Client: The target is a DUF4224 domain-containing protein from Comamonas: MEVAMDQTGEFLLPQEIKRMASAGKLDQQEAFLKKEGIPHKRLGRRILVSRAHARAWLTGVVFTPSRGINLGAVR

The starting minibinder is: SARAIRNAINRALDAFFRHLYLARSDRQARREKREVRRFVREVKRLARRGGSEREFFRAIRGFLRRLERIAAQ

In silico complex, binder last:
Amino acid sequence: MEVAMDQTGEFLLPQEIKRMASAGKLDQQEAFLKKEGIPHKRLGRRILVSRAHARAWLTGVVFTPSRGINLGAVR
Amino acid sequence: SARAIRNAINRALDAFFRHLYLARSDRQARREKREVRRFVREVKRLARRGGSEREFFRAIRGFLRRLERIAAQ
């Protein structure tokens, strides 16, 4: 597993989106992303989803430049 | 530090996506998705109650070990 695993990958790989959405068809993947509120862009036969947005979706943190996961910051 | 914990969580979530990419079956992917949800719940609980840095890293390591176990089945 080569280039797809290096750190230049700012976007999820097509297989990652397929597995995340549990759907093989692009229209179904896009519908999942819209339903979940995950920012994305359809570009022909590919859907672009940033890794940062996917991580934010997993944690439920509202993605904004000034906000992140509040870890141990009770104080 | 909070930044170190946040960076480690992000790296663990990146590892989760790598495991999804490599999953050999839908069943494996479903198990991995359940594990990341468990991990996120634990991290949120620690954040709410003011968990120590050690507790956060223990949760992270435990999550990563469980992903490896699923992949090795």
């Amino acid at each position: 597993m080569e280039v797809a695993m290096d750190q230049t990958g700012e976007f999820l790989l097509p297989q990652e989106i397929k597995r995340m959405a549990s759907a093989g068809k692009l229209d179904q993947q896009e519908a999942f992303l819209k339903k979940e509120g995950i920012p994305h862009k359809r570009l022909g036969r590919r859907i672009l989803v940033s890794r940062a947005h996917a991580r934010a979706w997993l944690t439920g943190v509202v993605f904004t430049p000034s906000r992140g996961i509040n870890l141990g910051a009770v104080r | 530090s909070a930044r170190a914990i946040r960076n480690a969580i992000n790296r663990a979530l990146d590892a989760f996506f790598r495991h999804l990419y490599l999953a050999r079956s839908d069943r494996q992917a479903r198990r991995e998705k359940r594990e990341v949800r468990r991990f996120v719940r634990e991290v949120k609980r620690l954040a709410r109650r003011g968990g120590s840095e050690r507790e956060f890293f223990r949760a992270i390591r435990g999550f990563l070990r469980r992903l490896e176990r699923i992949a090795a089945q």

Consultant: Every structure and outcome here is a computed prediction, not an experimental measurement.

Client: Can L13Y, F16L and F56Y in the binder be regarded as beneficial for engaging the target?

Consultant: No, they are predicted to be detrimental. They change hydrophobic side chains in helices 1 and 3, but neither parent nor mutant docks reliably, so contacts cannot explain the loss.

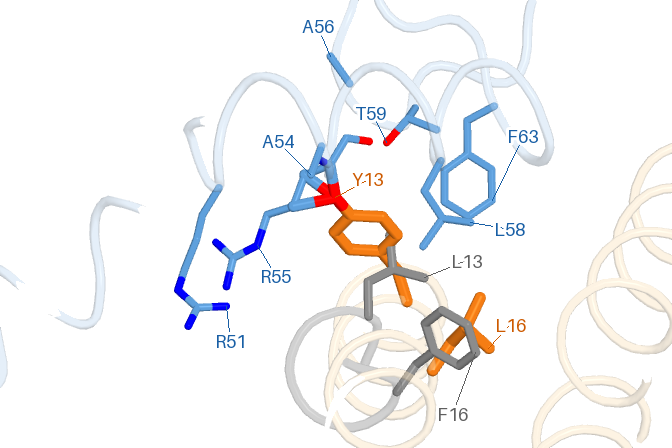
L13Y and F16L near target Arg55 and Leu58, with old side chains gray, new ones orange and target residues blue. Dashes in these pictures mark polar contacts in a single prediction; the text counts only contacts that most of the models share.

Client: True or false: I9N, G51S and F56R would cost some binding.

Consultant: True, predicted binding is lost. Making Ile9 in helix 1 and Phe56 in helix 3 polar may weaken packing, and loop residue 51 may lose flexibility, but the placement is too uncertain to tell.

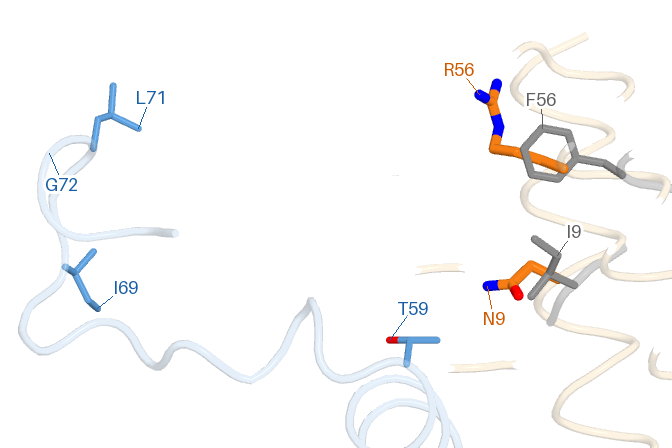
I9N and F56R with target Ile69, Leu71 and Gly72.

Client: Are N10D, K33R and L64K expected to enhance or reduce affinity?

Consultant: They are expected to reduce it. Each helix takes one substitution, two of them adding a charge, and there is again no dependable interface to interpret.

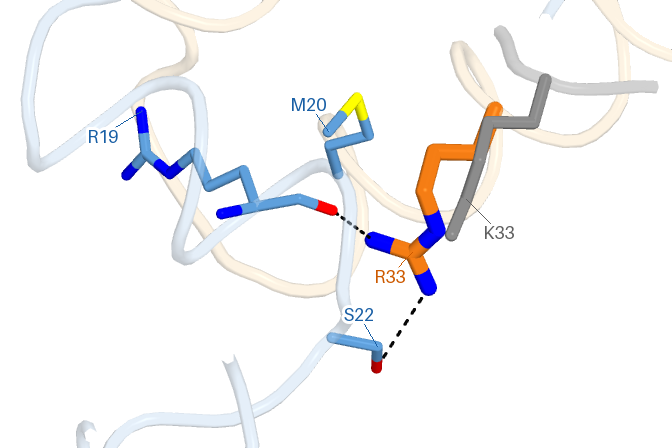
K33R with target Arg19, Met20 and Ser22.

Client: True or false: relative to the parent, Y21F and A47L would favor binding.

Consultant: False; they are predicted to disfavor it. Helix 1 loses a hydroxyl and helix 2 gains bulk, with the binding mode still unresolved.

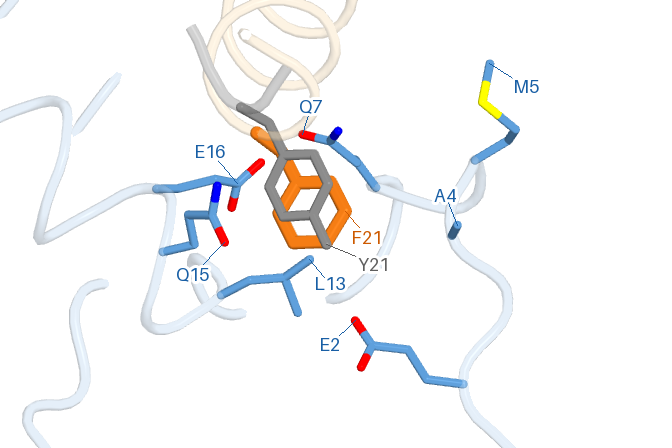
Y21F with target Leu13, Gln15 and Glu16.

Client: Can F16L, F17L and Y21H be considered beneficial?

Consultant: No, the computed effect is detrimental. Three aromatic side chains in helix 1 shrink, but no trustworthy contacts show which matters.

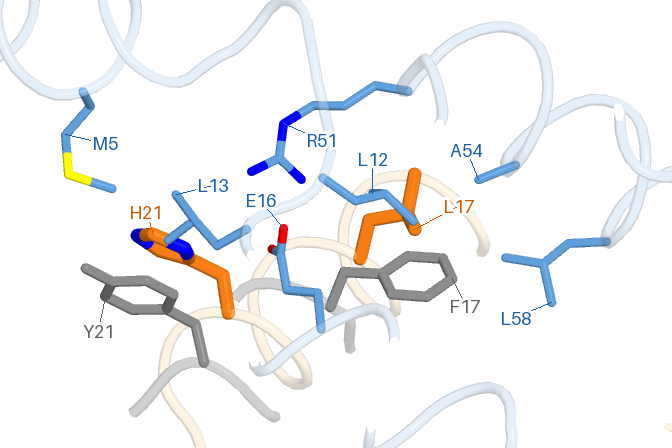
F17L and Y21H with target Leu12, Glu16 and Leu58.

Client: True or false: L20Y, R37V and K44Q would sacrifice some binding.

Consultant: True, modelled binding falls. Helix 1 gains a ring and helix 2 loses two positive charges. The docking stays uncertain, as does the cause.

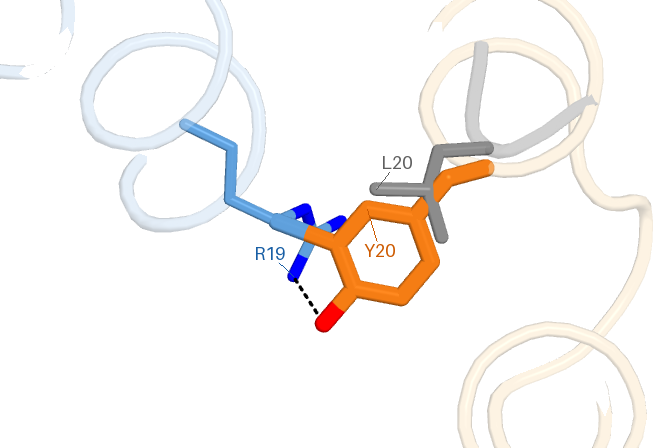
L20Y near target Arg19, with the parent overlaid on the mutant's pose.

Client: Should V36L with R48M raise or lower affinity?

Consultant: The pair is expected to lower it. Both make helix 2 more hydrophobic, without settling the binder on a site.

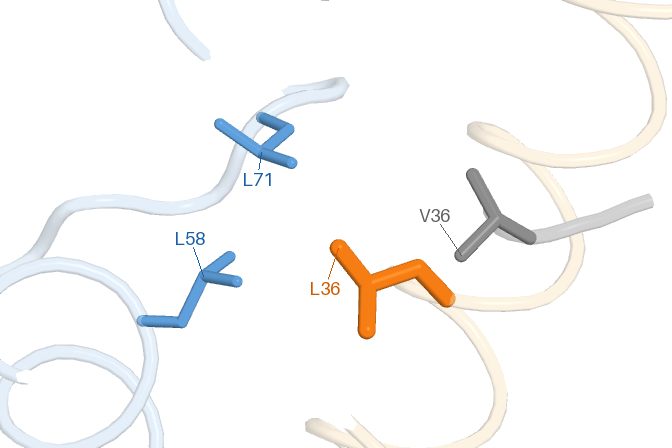
V36L with target Leu58 and Leu71.

Client: True or false: N10S and R37S would improve on the parent.

Consultant: False; predicted binding suffers. Serines may destabilize helices 1 and 2, though no reliable complex supports an explanation. The starting design remains the parent.

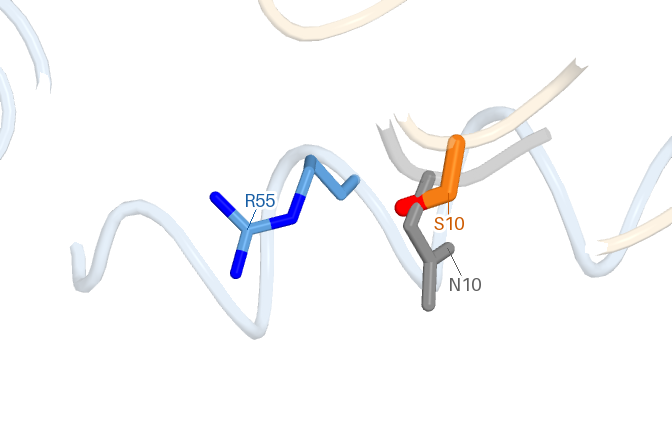
N10S with target Arg55.

Client: Can E32D and K44H be regarded as beneficial?

Consultant: Yes, they are predicted to be beneficial, and this mutant becomes the parent. The binder now has a credible placement. In helix 2, His44 hydrogen-bonds to the backbone of target Thr59, while Asp32 makes no consistent contact. Histidine is shorter and less flexible than lysine and may hold that bond better, but neither substitution appears alone.

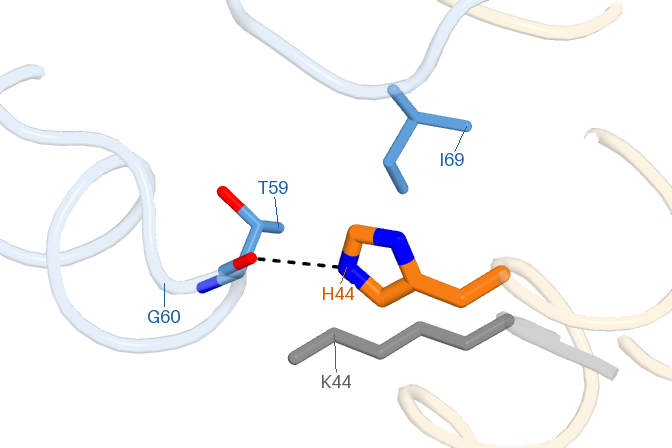
K44H with target Thr59, Gly60 and Ile69.

Client: True or false: L20R and R24I would cost some binding.

Consultant: True, the predicted loss is large, and the docking becomes uncertain again. In the parent, Leu20 of helix 1 rests against target Arg19 and Met20, its backbone hydrogen-bonding to Arg19. Loop residue Arg24 only grazes that arginine. A positive charge at position 20 plausibly spoils the packing and repels Arg19, although R24I may contribute.

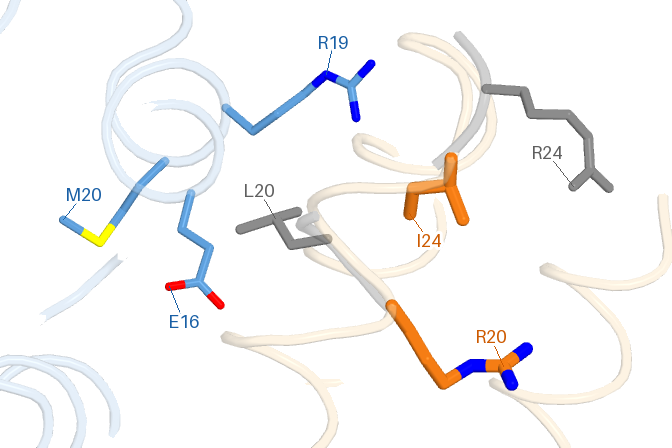
L20R and R24I near target Glu16, Arg19 and Met20, with the mutant overlaid on the parent's pose.

Client: Are A2R and Y21A expected to be affinity-enhancing or affinity-reducing?

Consultant: They are expected to be strongly enhancing, and both carry forward. Where Ala2 has no lasting contact, Arg2 reaches target Leu71 and Gly72 and hydrogen-bonds to the Gly72 backbone. At the other end of helix 1, Ala21 keeps Tyr21's contacts with target Gln15 and Glu16, but gives up target Met5 and Leu13 and a backbone hydrogen bond to Gln15. The gain could reflect the new hold on the target's loop, relief of crowding at position 21, or both.

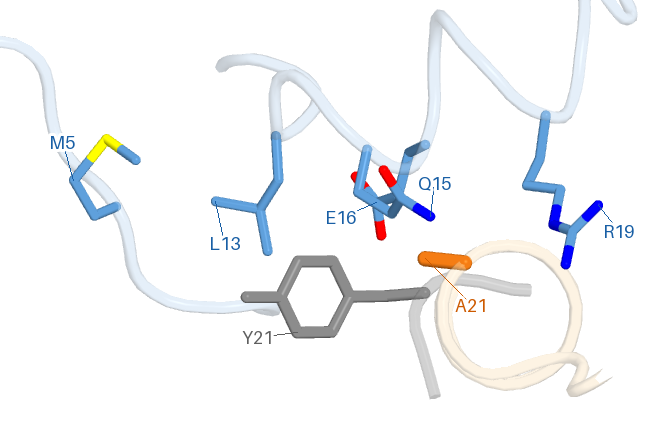
Y21A with target Met5, Leu13, Gln15 and Glu16.

Client: True or false: relative to this parent, N10Y, D14W and H44E would favor binding.

Consultant: False; they are predicted to disfavor it greatly, leaving no clear binding mode. In the parent's helix 1, Asn10 lies against target Arg55 and Asp14 forms a salt bridge with it. His44 bonds to the target's Thr59 backbone and touches its Ile69. Tryptophan cannot keep the salt bridge, and glutamate cannot normally donate a hydrogen bond, so several losses may combine.

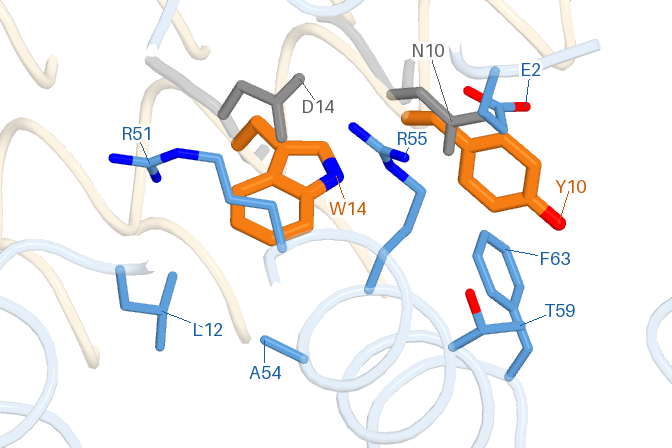
D14W and N10Y with target Arg51, Ala54 and Arg55.

Client: Can F17V and L20A be counted as beneficial?

Consultant: No, they are highly detrimental in the prediction, and the binder has no reliable placement. The parent's Phe17, in helix 1, nestles among target Leu12, Glu16, Met20, Ala54 and Leu58, while Leu20 covers target Arg19 and Met20. Smaller side chains probably leave this largely hydrophobic patch underfilled, though their shares cannot be separated.

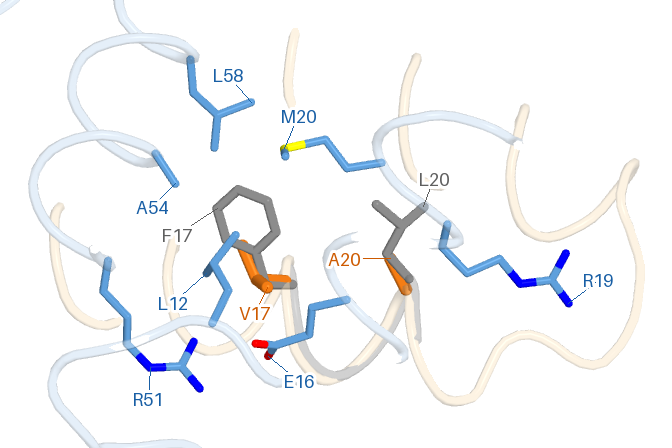
F17V and L20A near target Leu12, Met20 and Leu58, with the mutant overlaid on the parent's pose.

Client: True or false: K33Y and F56L would give up some binding.

Consultant: True, computed binding drops sharply. Lys33 in helix 2 hydrogen-bonds to target Ser22 and the backbones of Arg19 and Met20. Tyrosine keeps only the Met20 bond and leans on target Trp57. In helix 3, Phe56 contacts target Leu71 and Val74, whereas leucine reaches only Val74. Binder His44 also loses its bond to Thr59. New contacts from binder Ile9, Val40 and Gly51 apparently fail to compensate.

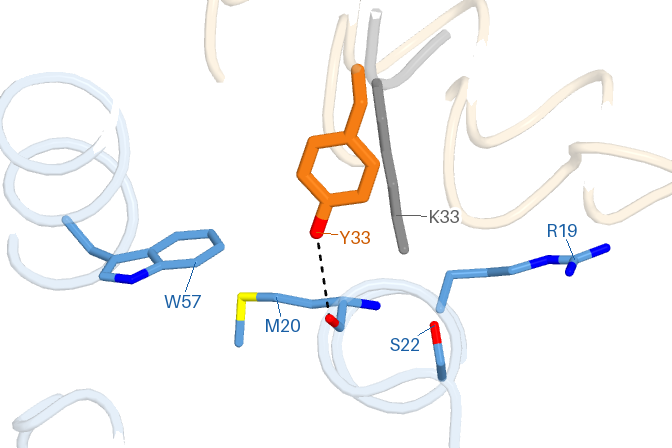
K33Y with target Arg19, Met20, Ser22 and Trp57.

Client: Are F16Y, A21N and R31Q expected to enhance or reduce affinity?

Consultant: They are expected to enhance it, making this mutant the parent. In helix 1, Tyr16 retains phenylalanine's contact with target Leu58, and Asn21 meets target Leu13 and Glu16 where alanine meets Gln15 and Glu16. Position 31 in helix 2 has no persistent contact either way. Binder Ala29 picks up target Arg19, while binder Leu13 and Leu20 lose target Leu58 and Met20, respectively. These exchanges do not clearly explain the gain.

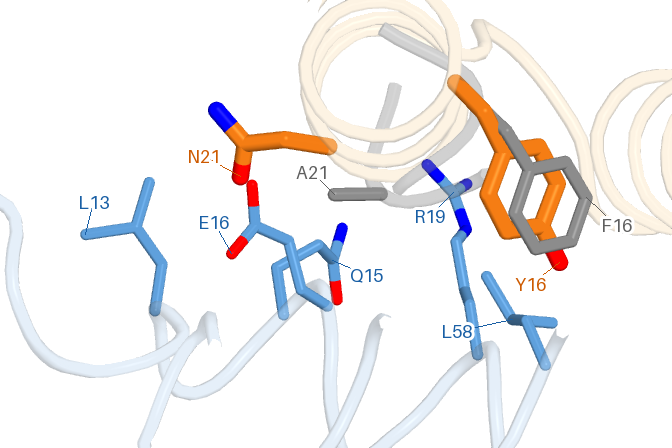
A21N and F16Y with target Leu13, Glu16 and Leu58.

Client: True or false: N10R, K33Y and F56R would favor binding over the parent.

Consultant: False; they heavily disfavor predicted binding, and no dependable complex remains. Arg10 may repel target Arg55, which Asn10 touches. Tyr33 probably cannot reproduce lysine's bonds to target Arg19, Met20 and Ser22, and Arg56 puts a charge where phenylalanine meets target Leu71 and Val74. Any of these could contribute, and the parent stays.

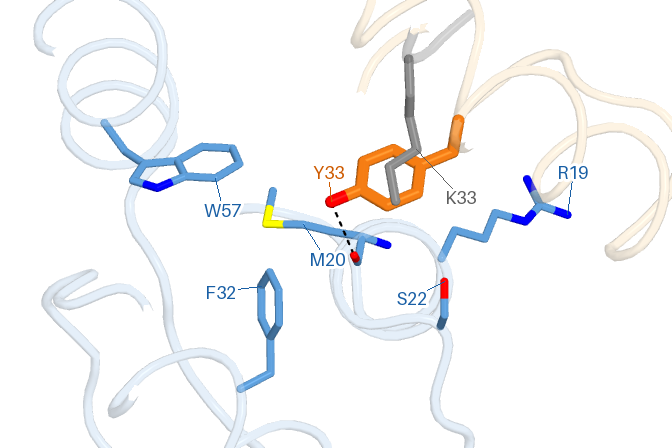
K33Y with target Arg19, Met20, Ser22, Phe32 and Trp57.

Client: Which design is best overall?

Consultant: The one carrying A2R, F16Y, Y21N, R31Q, E32D and K44H, predicted to bind far better than the start: SRRAIRNAINRALDAYFRHLNLARSDRQARQDKREVRRFVREVHRLARRGGSEREFFRAIRGFLRRLERIAAQ

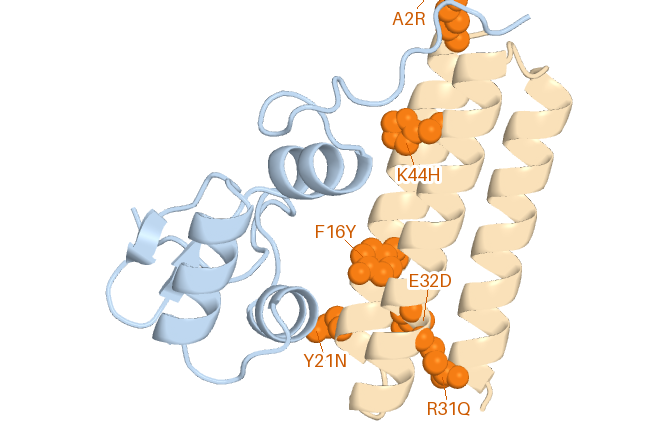
The final complex, with the target pale blue, the binder pale orange and side chains that differ from the start as orange spheres.

Client: What does this target want from a binder?

Consultant: The predictions favor hydrophobic coverage of two areas. On the target's helices, binder Phe17 fills the patch around Met20, Ala54 and Leu58, supported by binder Tyr16, Val36 and Val40 on Leu58 and Leu20 on Arg19. Along the target's loop from Ile69 to Arg75, they favor aromatic Phe56, aliphatic Ile5 and Val43, and the long reach of Arg2.

They also favor matched polar partners: acidic Asp14 and Asp26 for target Arg55 and Arg19, Lys33 for target Ser22 and the nearby backbone, and His44 for the target's Thr59 backbone. At binder position 21, alanine and asparagine both accompany gains.

They disfavor mutants that shrink Phe17, shrink or charge Leu20, or replace Asn10, Asp14, Lys33, His44 or Phe56. Because the substitutions always come in groups, each preference for a single position remains an inference.